The starting design is a 65-residue minibinder that lays its second helix across a DUF4440 domain-containing protein from Cohaesibacter, with its first helix touching alongside.

Target: MKANNSELESELLASWTQFREALVRGDTDALRTLLDDDFKLGHMTGYLQPRQEWLKEIEAGEAVYHSIQDAEVTVHLKTESRATVIARTRTEATVGGTKGQWQMSFVTEYMRRPGDWVAMQTHGSAW

Starting design: MKIKIAKSFEEFLELMQKYKEYLQEKIEETDVSDEEEKEELEKEIHKILYTFAYIYLPLYQKQQQ

Folding the sequences together gives this model.
Amino acid sequence: MKANNSELESELLASWTQFREALVRGDTDALRTLLDDDFKLGHMTGYLQPRQEWLKEIEAGEAVYHSIQDAEVTVHLKTESRATVIARTRTEATVGGTKGQWQMSFVTEYMRRPGDWVAMQTHGSAW
Amino acid sequence: MKIKIAKSFEEFLELMQKYKEYLQEKIEETDVSDEEEKEELEKEIHKILYTFAYIYLPLYQKQQQ
């Protein structure tokens, strides 16, 4: 029995929530299960940061997400196994030793795997 | 080098891209034979630049109030 679009969207919203909350907890074990092995974080400068590099920054306290508050979250289903989640957020974080607050849009590409959705890449930009 | 204050965050990112290209050219001009050392230098360039973007973004977003 196929999942309908409403069920898929609910799954994707839950996946983004788990991702966002894992970032705020600094929970790199959770992030390793939520993010594909080849996941990359696209920075506003165009740099595609490998998952391992980003997780090391979180573990070292060089990237700390103090809060990520969704202002608007939109789900775009591309196929029954591919989706984009666009989250406009207000994010408070420390990056490179500097604490700040930003309106950050996170665009995450998801692929459906047995059991759950896995984030394949995220690009951050200002909104 | 003078620090110019761009009028918009988009222009700021364009300046960062140009500065990135300049630094990458300087790495290519250095006689660094170890590819691992070269990769670490380029990673540091990227880290510096995206950190600058995060430092300066709030200034542009406060102007939107």
């Amino acid at each position: 029995m196929k999942a309908n679009n409403s069920e898929l969207e609910s799954e994707l919203l839950a996946s983004w929530t788990q991702f966002r909350e894992a970032l705020v907890r600094g929970d790199t074990d959770a992030l390793r299960t939520l993010l594909d092995d080849d996941f990359k974080l696209g920075h506003m400068t165009g740099y595609l940061q490998p998952r391992q590099e980003w997780l090391k920054e979180i573990e070292a306290g060089e990237a700390v997400y103090h809060s990520i508050q969704d202002a608007e979250v939109t789900v775009h289903l591309k196929t029954e196994s591919r989706a984009t989640v666009i989250a406009r957020t207000r994010t408070e974080a420390t990056v490179g030793g500097t604490k700040g607050q930003w309106q950050m849009s996170f665009v995450t590409e998801y692929m459906r795997r047995p059991g759950d959705w896995v984030a394949m890449q995220t690009h951050g930009s200002a909104w | 080098m003078k620090i110019k204050i761009a009028k918009s965050f988009e222009e700021f990112l364009e300046l960062m891209q140009k500065y990135k290209e300049y630094l990458q050219e300087k790495i290519e001009e250095t006689d660094v034979s170890d590819e691992e050392e070269k990769e670490e230098l380029e990673k540091e360039i990227h880290k510096i630049l995206y950190t600058f973007a995060y430092i300066y973004l709030p200034l542009y977003q406060k102007q939107q109030q």

All structures and outcomes here come from computation, with no experimental measurement.

On the binder's second helix, Tyr50 packs against target His43 and Tyr47 and hydrogen-bonds to Gln49 and Glu57. Binder Tyr54, Leu57 and Pro58 gather around target Trp102, with a salt bridge from binder Lys47 to target Glu62 further back along the helix. From the first helix, Phe9 and Leu13 rest on target Met44. This design is the initial reference, and every substitution is in the binder.

## Mutant 1

Q: What happens when L13E, Y50S, A53Y and P58V are combined?

A: The mutant is predicted to bind worse, and the reference stays. No reliable pose emerges. Glutamate puts a charge where Leu13 met the greasy target Met44, serine removes Tyr50's ring, tyrosine adds bulk near target Met44 and Thr45, and valine replaces the proline against target Trp102. Any of these could contribute.

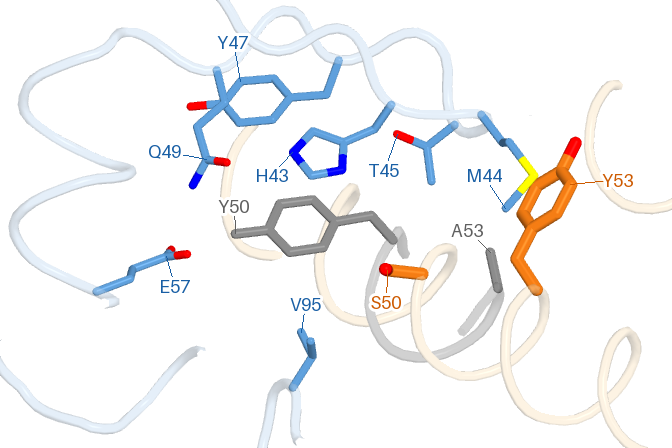
Y50S and A53Y near target His43, Met44 and Tyr47, with old side chains gray, new ones orange and target residues blue. Here and below, any dashes link polar atoms that lie close in one sampled model; the text goes by what most predictions agree on, which may be fewer bonds.

## Mutant 2

Q: How does Y60W, late in the second helix, affect binding?

A: It is expected to make a much weaker binder and is dropped. Tyr60 has no steady contact with the target, yet the tryptophan version cannot be placed with confidence. The contacts do not explain this.

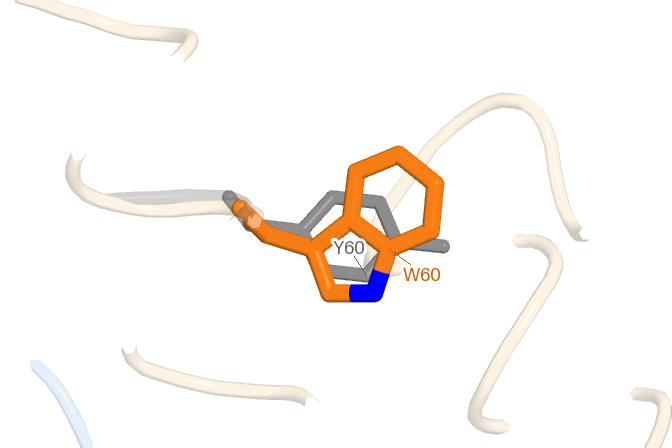
Y60W, with no target residue close enough to draw.

## Mutant 3

Q: What does Q61M do at the next position?

A: Predicted binding is far worse, so the reference is unchanged. Gln61 packs on target Gln103 and hydrogen-bonds to its backbone. Methionine is similar in length but lacks the amide, and no dependable pose is found, suggesting that this hydrogen bond helps anchor the helix end.

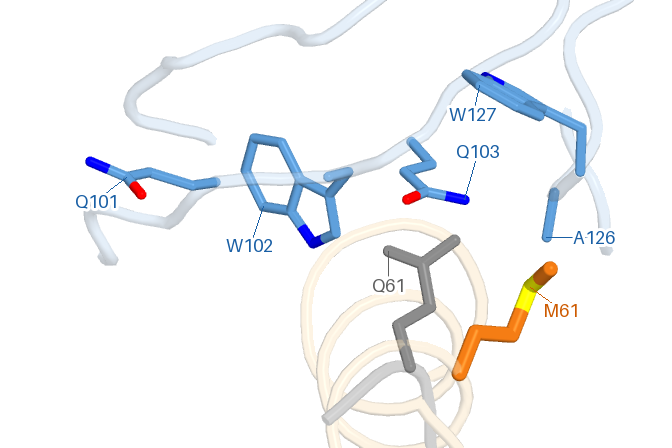
Q61M laid onto the reference pose, near target Trp102, Gln103 and Trp127.

## Mutant 4

Q: How does F9I fare in the first helix?

A: This mutant is expected to be a weaker binder and is set aside. Phe9 packs against target Met44, whereas the shorter isoleucine makes no lasting target contact. Binder Thr51 gains packing on target Gly96, which apparently does not compensate.

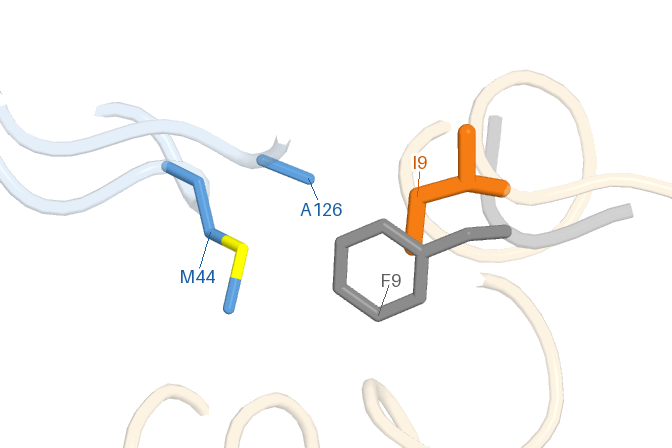
F9I beside target Met44 and Ala126.

## Mutant 5

Q: What comes of L13V, H46Y, K47R and Y54F together?

A: They are predicted to bind much worse, and none is kept. All four alter contacting residues: Leu13 on target Met44, His46 on target Tyr47, Lys47 paired with target Glu62, and Tyr54 among target Met44, Val95, Trp102 and Met104. The chemical changes look modest, but the pose becomes uncertain and no single cause can be assigned.

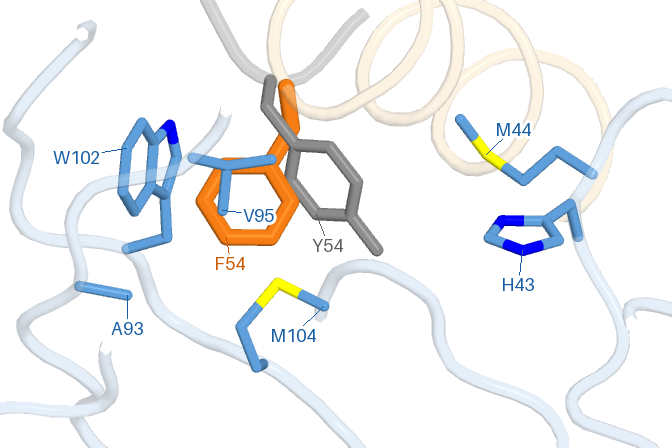
Y54F among target His43, Met44, Val95, Trp102 and Met104.

## Mutant 6

Q: What does H46Y do alone?

A: A weaker binder is expected, and the reference holds. Tyrosine packs on target Tyr47 as histidine did, but neighbouring binder Lys47 switches its salt bridge from target Glu62 to Glu57. The larger ring may disturb the local arrangement without finding a new partner.

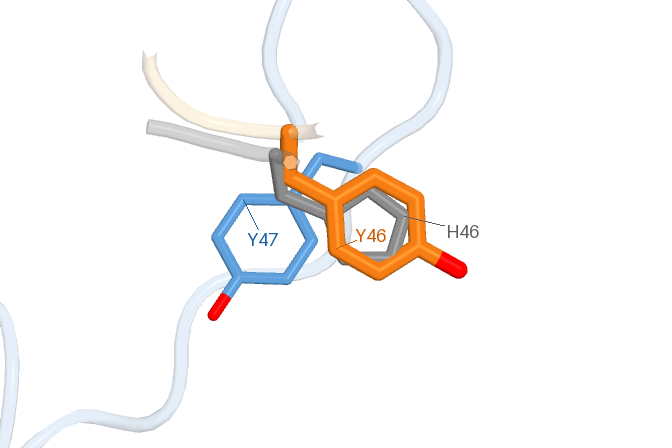
H46Y next to target Tyr47.

## Mutant 7

Q: How do K4I, H46N, I48A and Y50N act in combination?

A: The mutant is predicted to bind worse and is not adopted. Positions 4 and 48 make no steady target contact before or after, and Asn46 still packs on target Tyr47. Asn50 packs on and hydrogen-bonds to target His43, but loses tyrosine's contacts with Tyr47, Gln49 and Glu57. The salt bridge to target Glu62 also disappears. Position 50 is a plausible cause, though it is not isolated here.

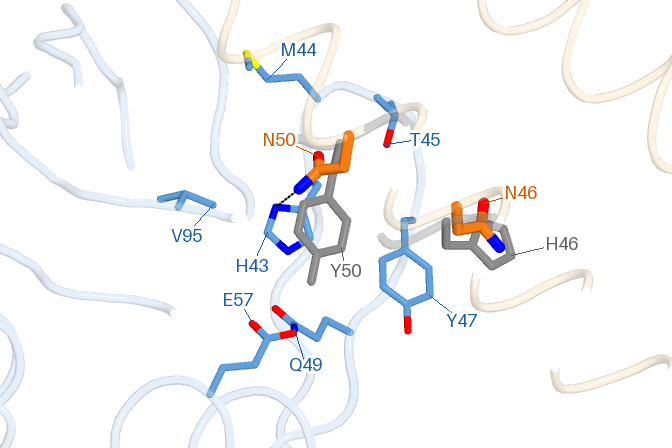
Y50N and H46N near target His43, Tyr47, Gln49 and Glu57.

## Mutant 8

Q: What follows from F9L, Q17M, I55V and Q61S?

A: This set is expected to give a far weaker binder and is discarded. It has no trustworthy pose. Three contacting side chains shrink: Phe9 on target Met44, Ile55 on target Thr98, and Gln61 on target Gln103. Gln17 only grazed target Thr45. Losing Gln61 echoes mutant 3, although the other substitutions may also matter.

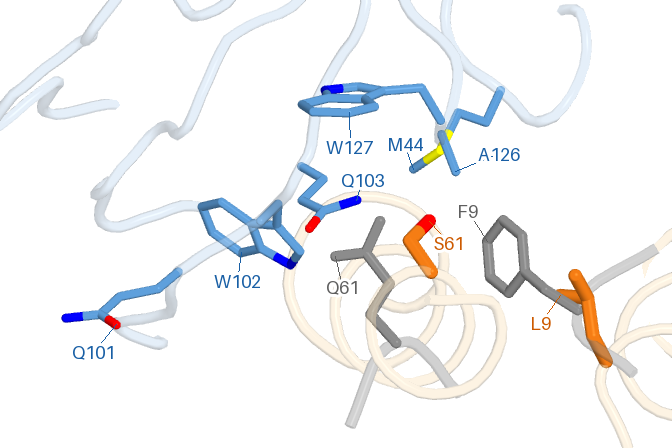
Q61S and F9L laid onto the reference pose, near target Met44, Gln103 and Ala126.

## Mutant 9

Q: What is the effect of Q17K, S33F, K43R and A53V?

A: The mutant is predicted to bind better and becomes the reference. Lys17 packs on target Thr45 and Val53 on target Met44, where their predecessors hardly touched. Arg43 only brushes target Tyr47 and Glu53, loosening lysine's contact with Glu53, and Phe33, in a loop, makes no steady contact.

Elsewhere, binder Phe9 reaches target Ala126 and binder Lys20 hydrogen-bonds to the backbone of target Thr45, while binder Tyr54 and Leu57 leave Met44. Fuller coverage of the target's Met44–Thr45 loop may explain the gain, but the four substitutions cannot be separated.

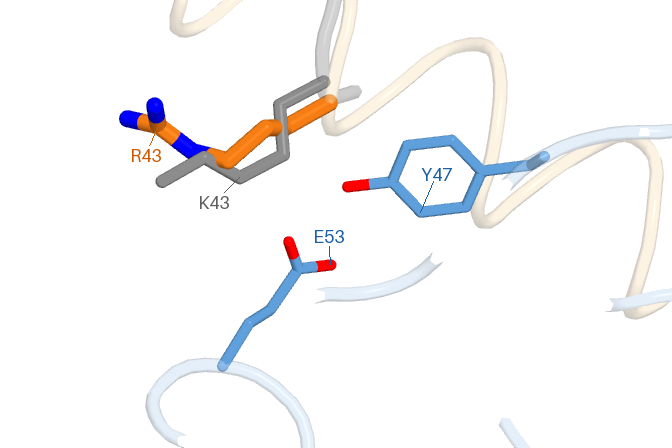
K43R near target Tyr47 and Glu53.

## Mutant 10

Q: How does the reference respond to L13Q, L49S, Y54F and Q65R?

A: Binding is predicted to be much worse, so all four are left behind. No convincing pose remains. Glutamine brings a polar group to Leu13's place on target Met44, and phenylalanine removes Tyr54's hydroxyl near target Trp102. Leu49 and Gln65 had only glancing contacts with target Thr45 and Gln103. As in mutant 5, positions 13 and 54 change together, so neither is convicted alone.

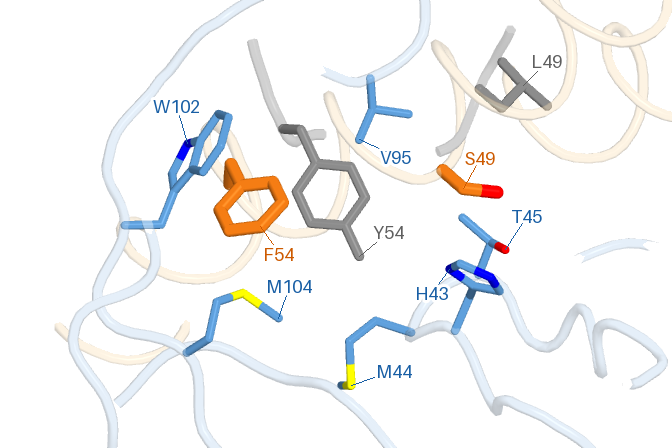
Y54F and L49S near target Met44, Thr45, Trp102 and Met104.

## Mutant 11

Q: What does M16A change in the first helix?

A: It is expected to be a weaker binder, and Met16 stays. Neither side chain touches the target steadily, so contacts offer no explanation. Methionine may support the binder's own fold.

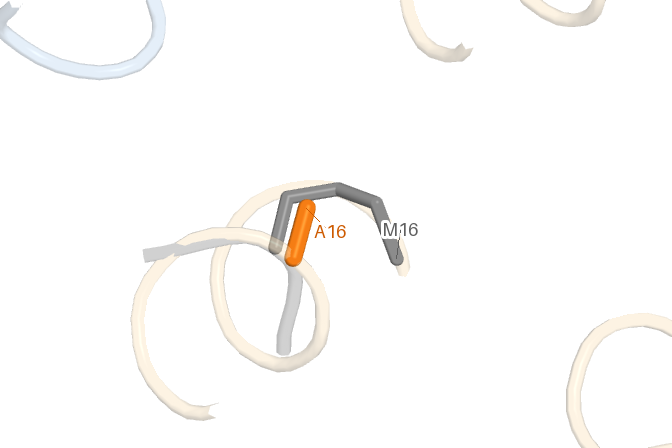
M16A, with no target residue near enough to show.

## Mutant 12

Q: How does T51Y fare, midway along the second helix?

A: The prediction is worse binding, leaving the reference in place. Thr51 just skims target Val95 and Gly96, and tyrosine packs on both. Added contact therefore need not help; a large ring may fit awkwardly against this edge.

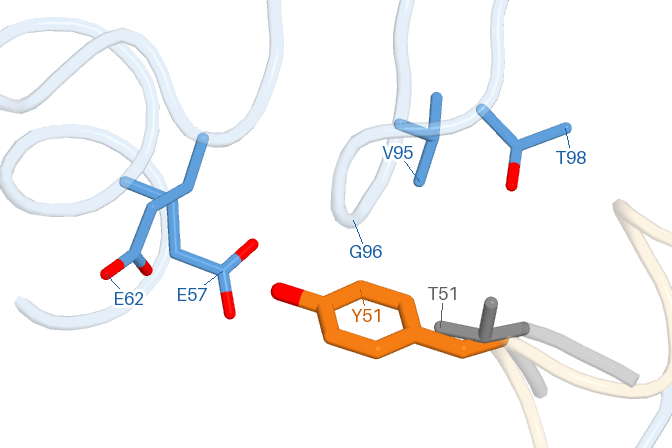
T51Y near target Val95, Gly96 and Thr98.

## Mutant 13

Q: What does H46N do by itself?

A: This mutant is expected to be a stronger binder and takes over as the reference. Asparagine keeps histidine's packing on target Tyr47. Binder Lys20 trades its backbone hydrogen bond to target Thr45 for packing on Thr45 and Tyr47. Given tyrosine's result here, a compact side chain may leave neighbours more room. Mutant 7's loss thus probably arose from its other substitutions, though the background differs.

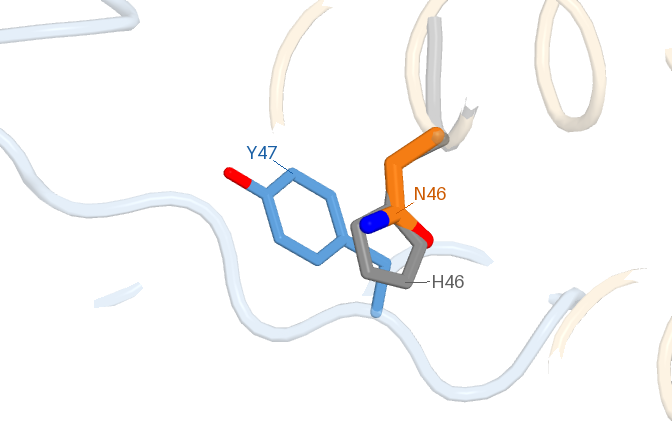
H46N beside target Tyr47.

## Mutant 14

Q: What does T51Y do with Asn46 present?

A: It is again predicted to bind worse, and Thr51 is retained. Tyrosine packs on target Val95 and Gly96 as before, and binder Tyr50 adds packing on target Gln49. However, binder Val53 leaves target Met44, and binder Lys20 reverts from packing to its hydrogen bond. Bulk here may shift the binder at the expense of other contacts.

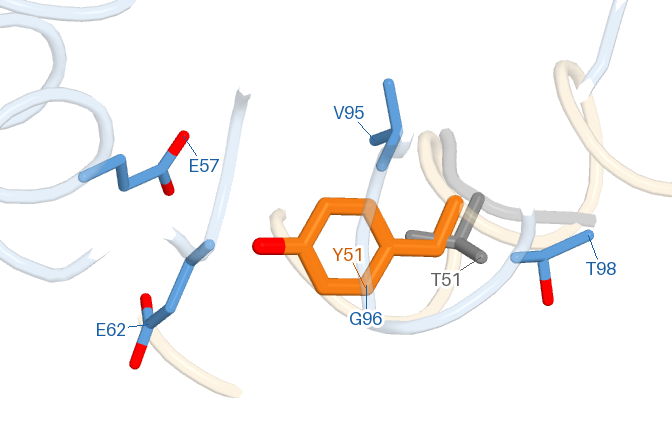
T51Y near target Glu62, Val95 and Gly96.

## Mutant 15

Q: What is the result of Y50V?

A: Valine is expected to make a weaker binder and is not carried forward. It keeps only target His43, giving up packing on Tyr47 and Val95 and hydrogen bonds to Gln49 and Glu57. Binder Lys20's packing gives way to its hydrogen bond, and binder Lys47 loses its salt bridge. Together with the serine and asparagine mutants, this suggests the site needs tyrosine's reach and polar tip.

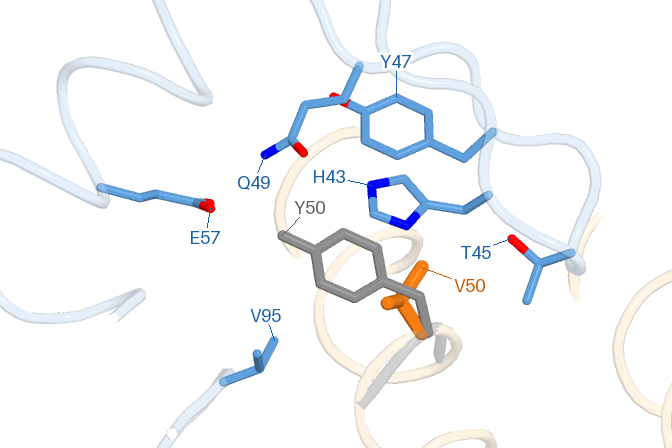
Y50V among target His43, Tyr47, Gln49 and Glu57.

## Mutant 16

Q: How does P58A affect the design?

A: The mutant is predicted to bind better and becomes the reference. Alanine still packs on target Trp102. Binder Tyr54 and Leu57 regain target Met44, and Tyr54 adds target His43, while binder Phe9 loses its contacts and Lys20 leaves target Tyr47. Proline interrupts helical hydrogen bonding, so alanine, which suits helices better than proline or valine, may let the helix settle closer.

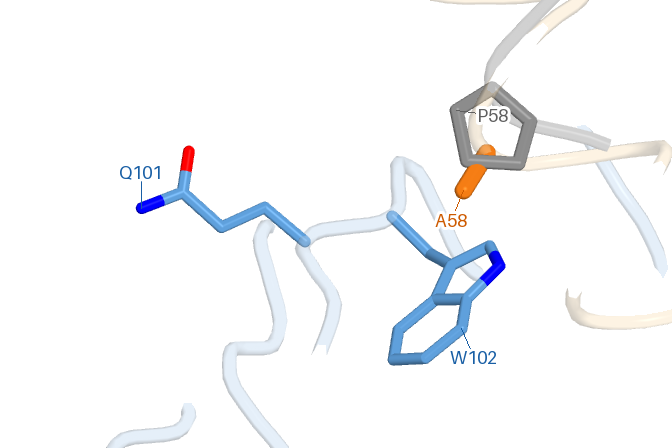
P58A near target Gln101 and Trp102.

## The resulting design

The best design overall is mutant 16, carrying Q17K, S33F, K43R, H46N, A53V and P58A. It is predicted to bind far better than the start, with a confidently modelled interface.

Final design: MKIKIAKSFEEFLELMKKYKEYLQEKIEETDVFDEEEKEELEREINKILYTFVYIYLALYQKQQQ

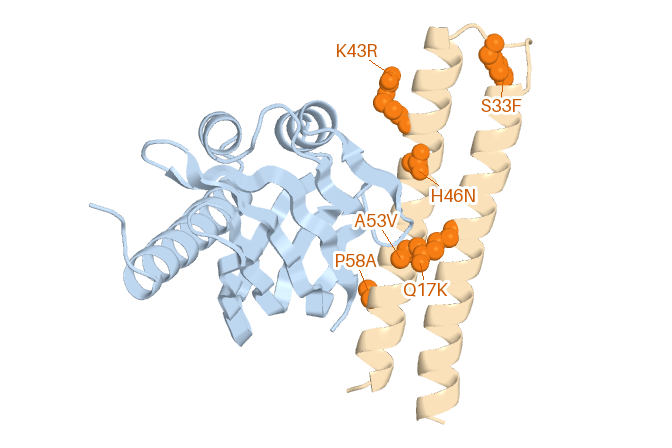
The final complex, with the target pale blue, the binder pale orange and side chains that differ from the start as orange spheres.

The predictions favor a helix anchored by two tyrosines. Binder Tyr50 spans target His43 and Tyr47 while hydrogen-bonding to Gln49 and Glu57, and binder Tyr54 lies among target His43, Met44, Val95, Trp102 and Met104. Hydrophobic binder residues Leu13, Val53 and Leu57 cover target Met44, and Lys17 and Lys20 lie against target Thr45. The flanks call for polar partners: binder Lys47 for target Glu62, and binder Gln61 for the backbone of target Gln103.

The predictions also favor compact side chains at binder positions 46 and 58, namely asparagine and alanine. They argue against tyrosine at 46 or 51, shortening Tyr50, and removing Gln61's amide. Even away from the target, M16A and Y60W weaken predicted binding, so a lack of contact does not make a position free to change.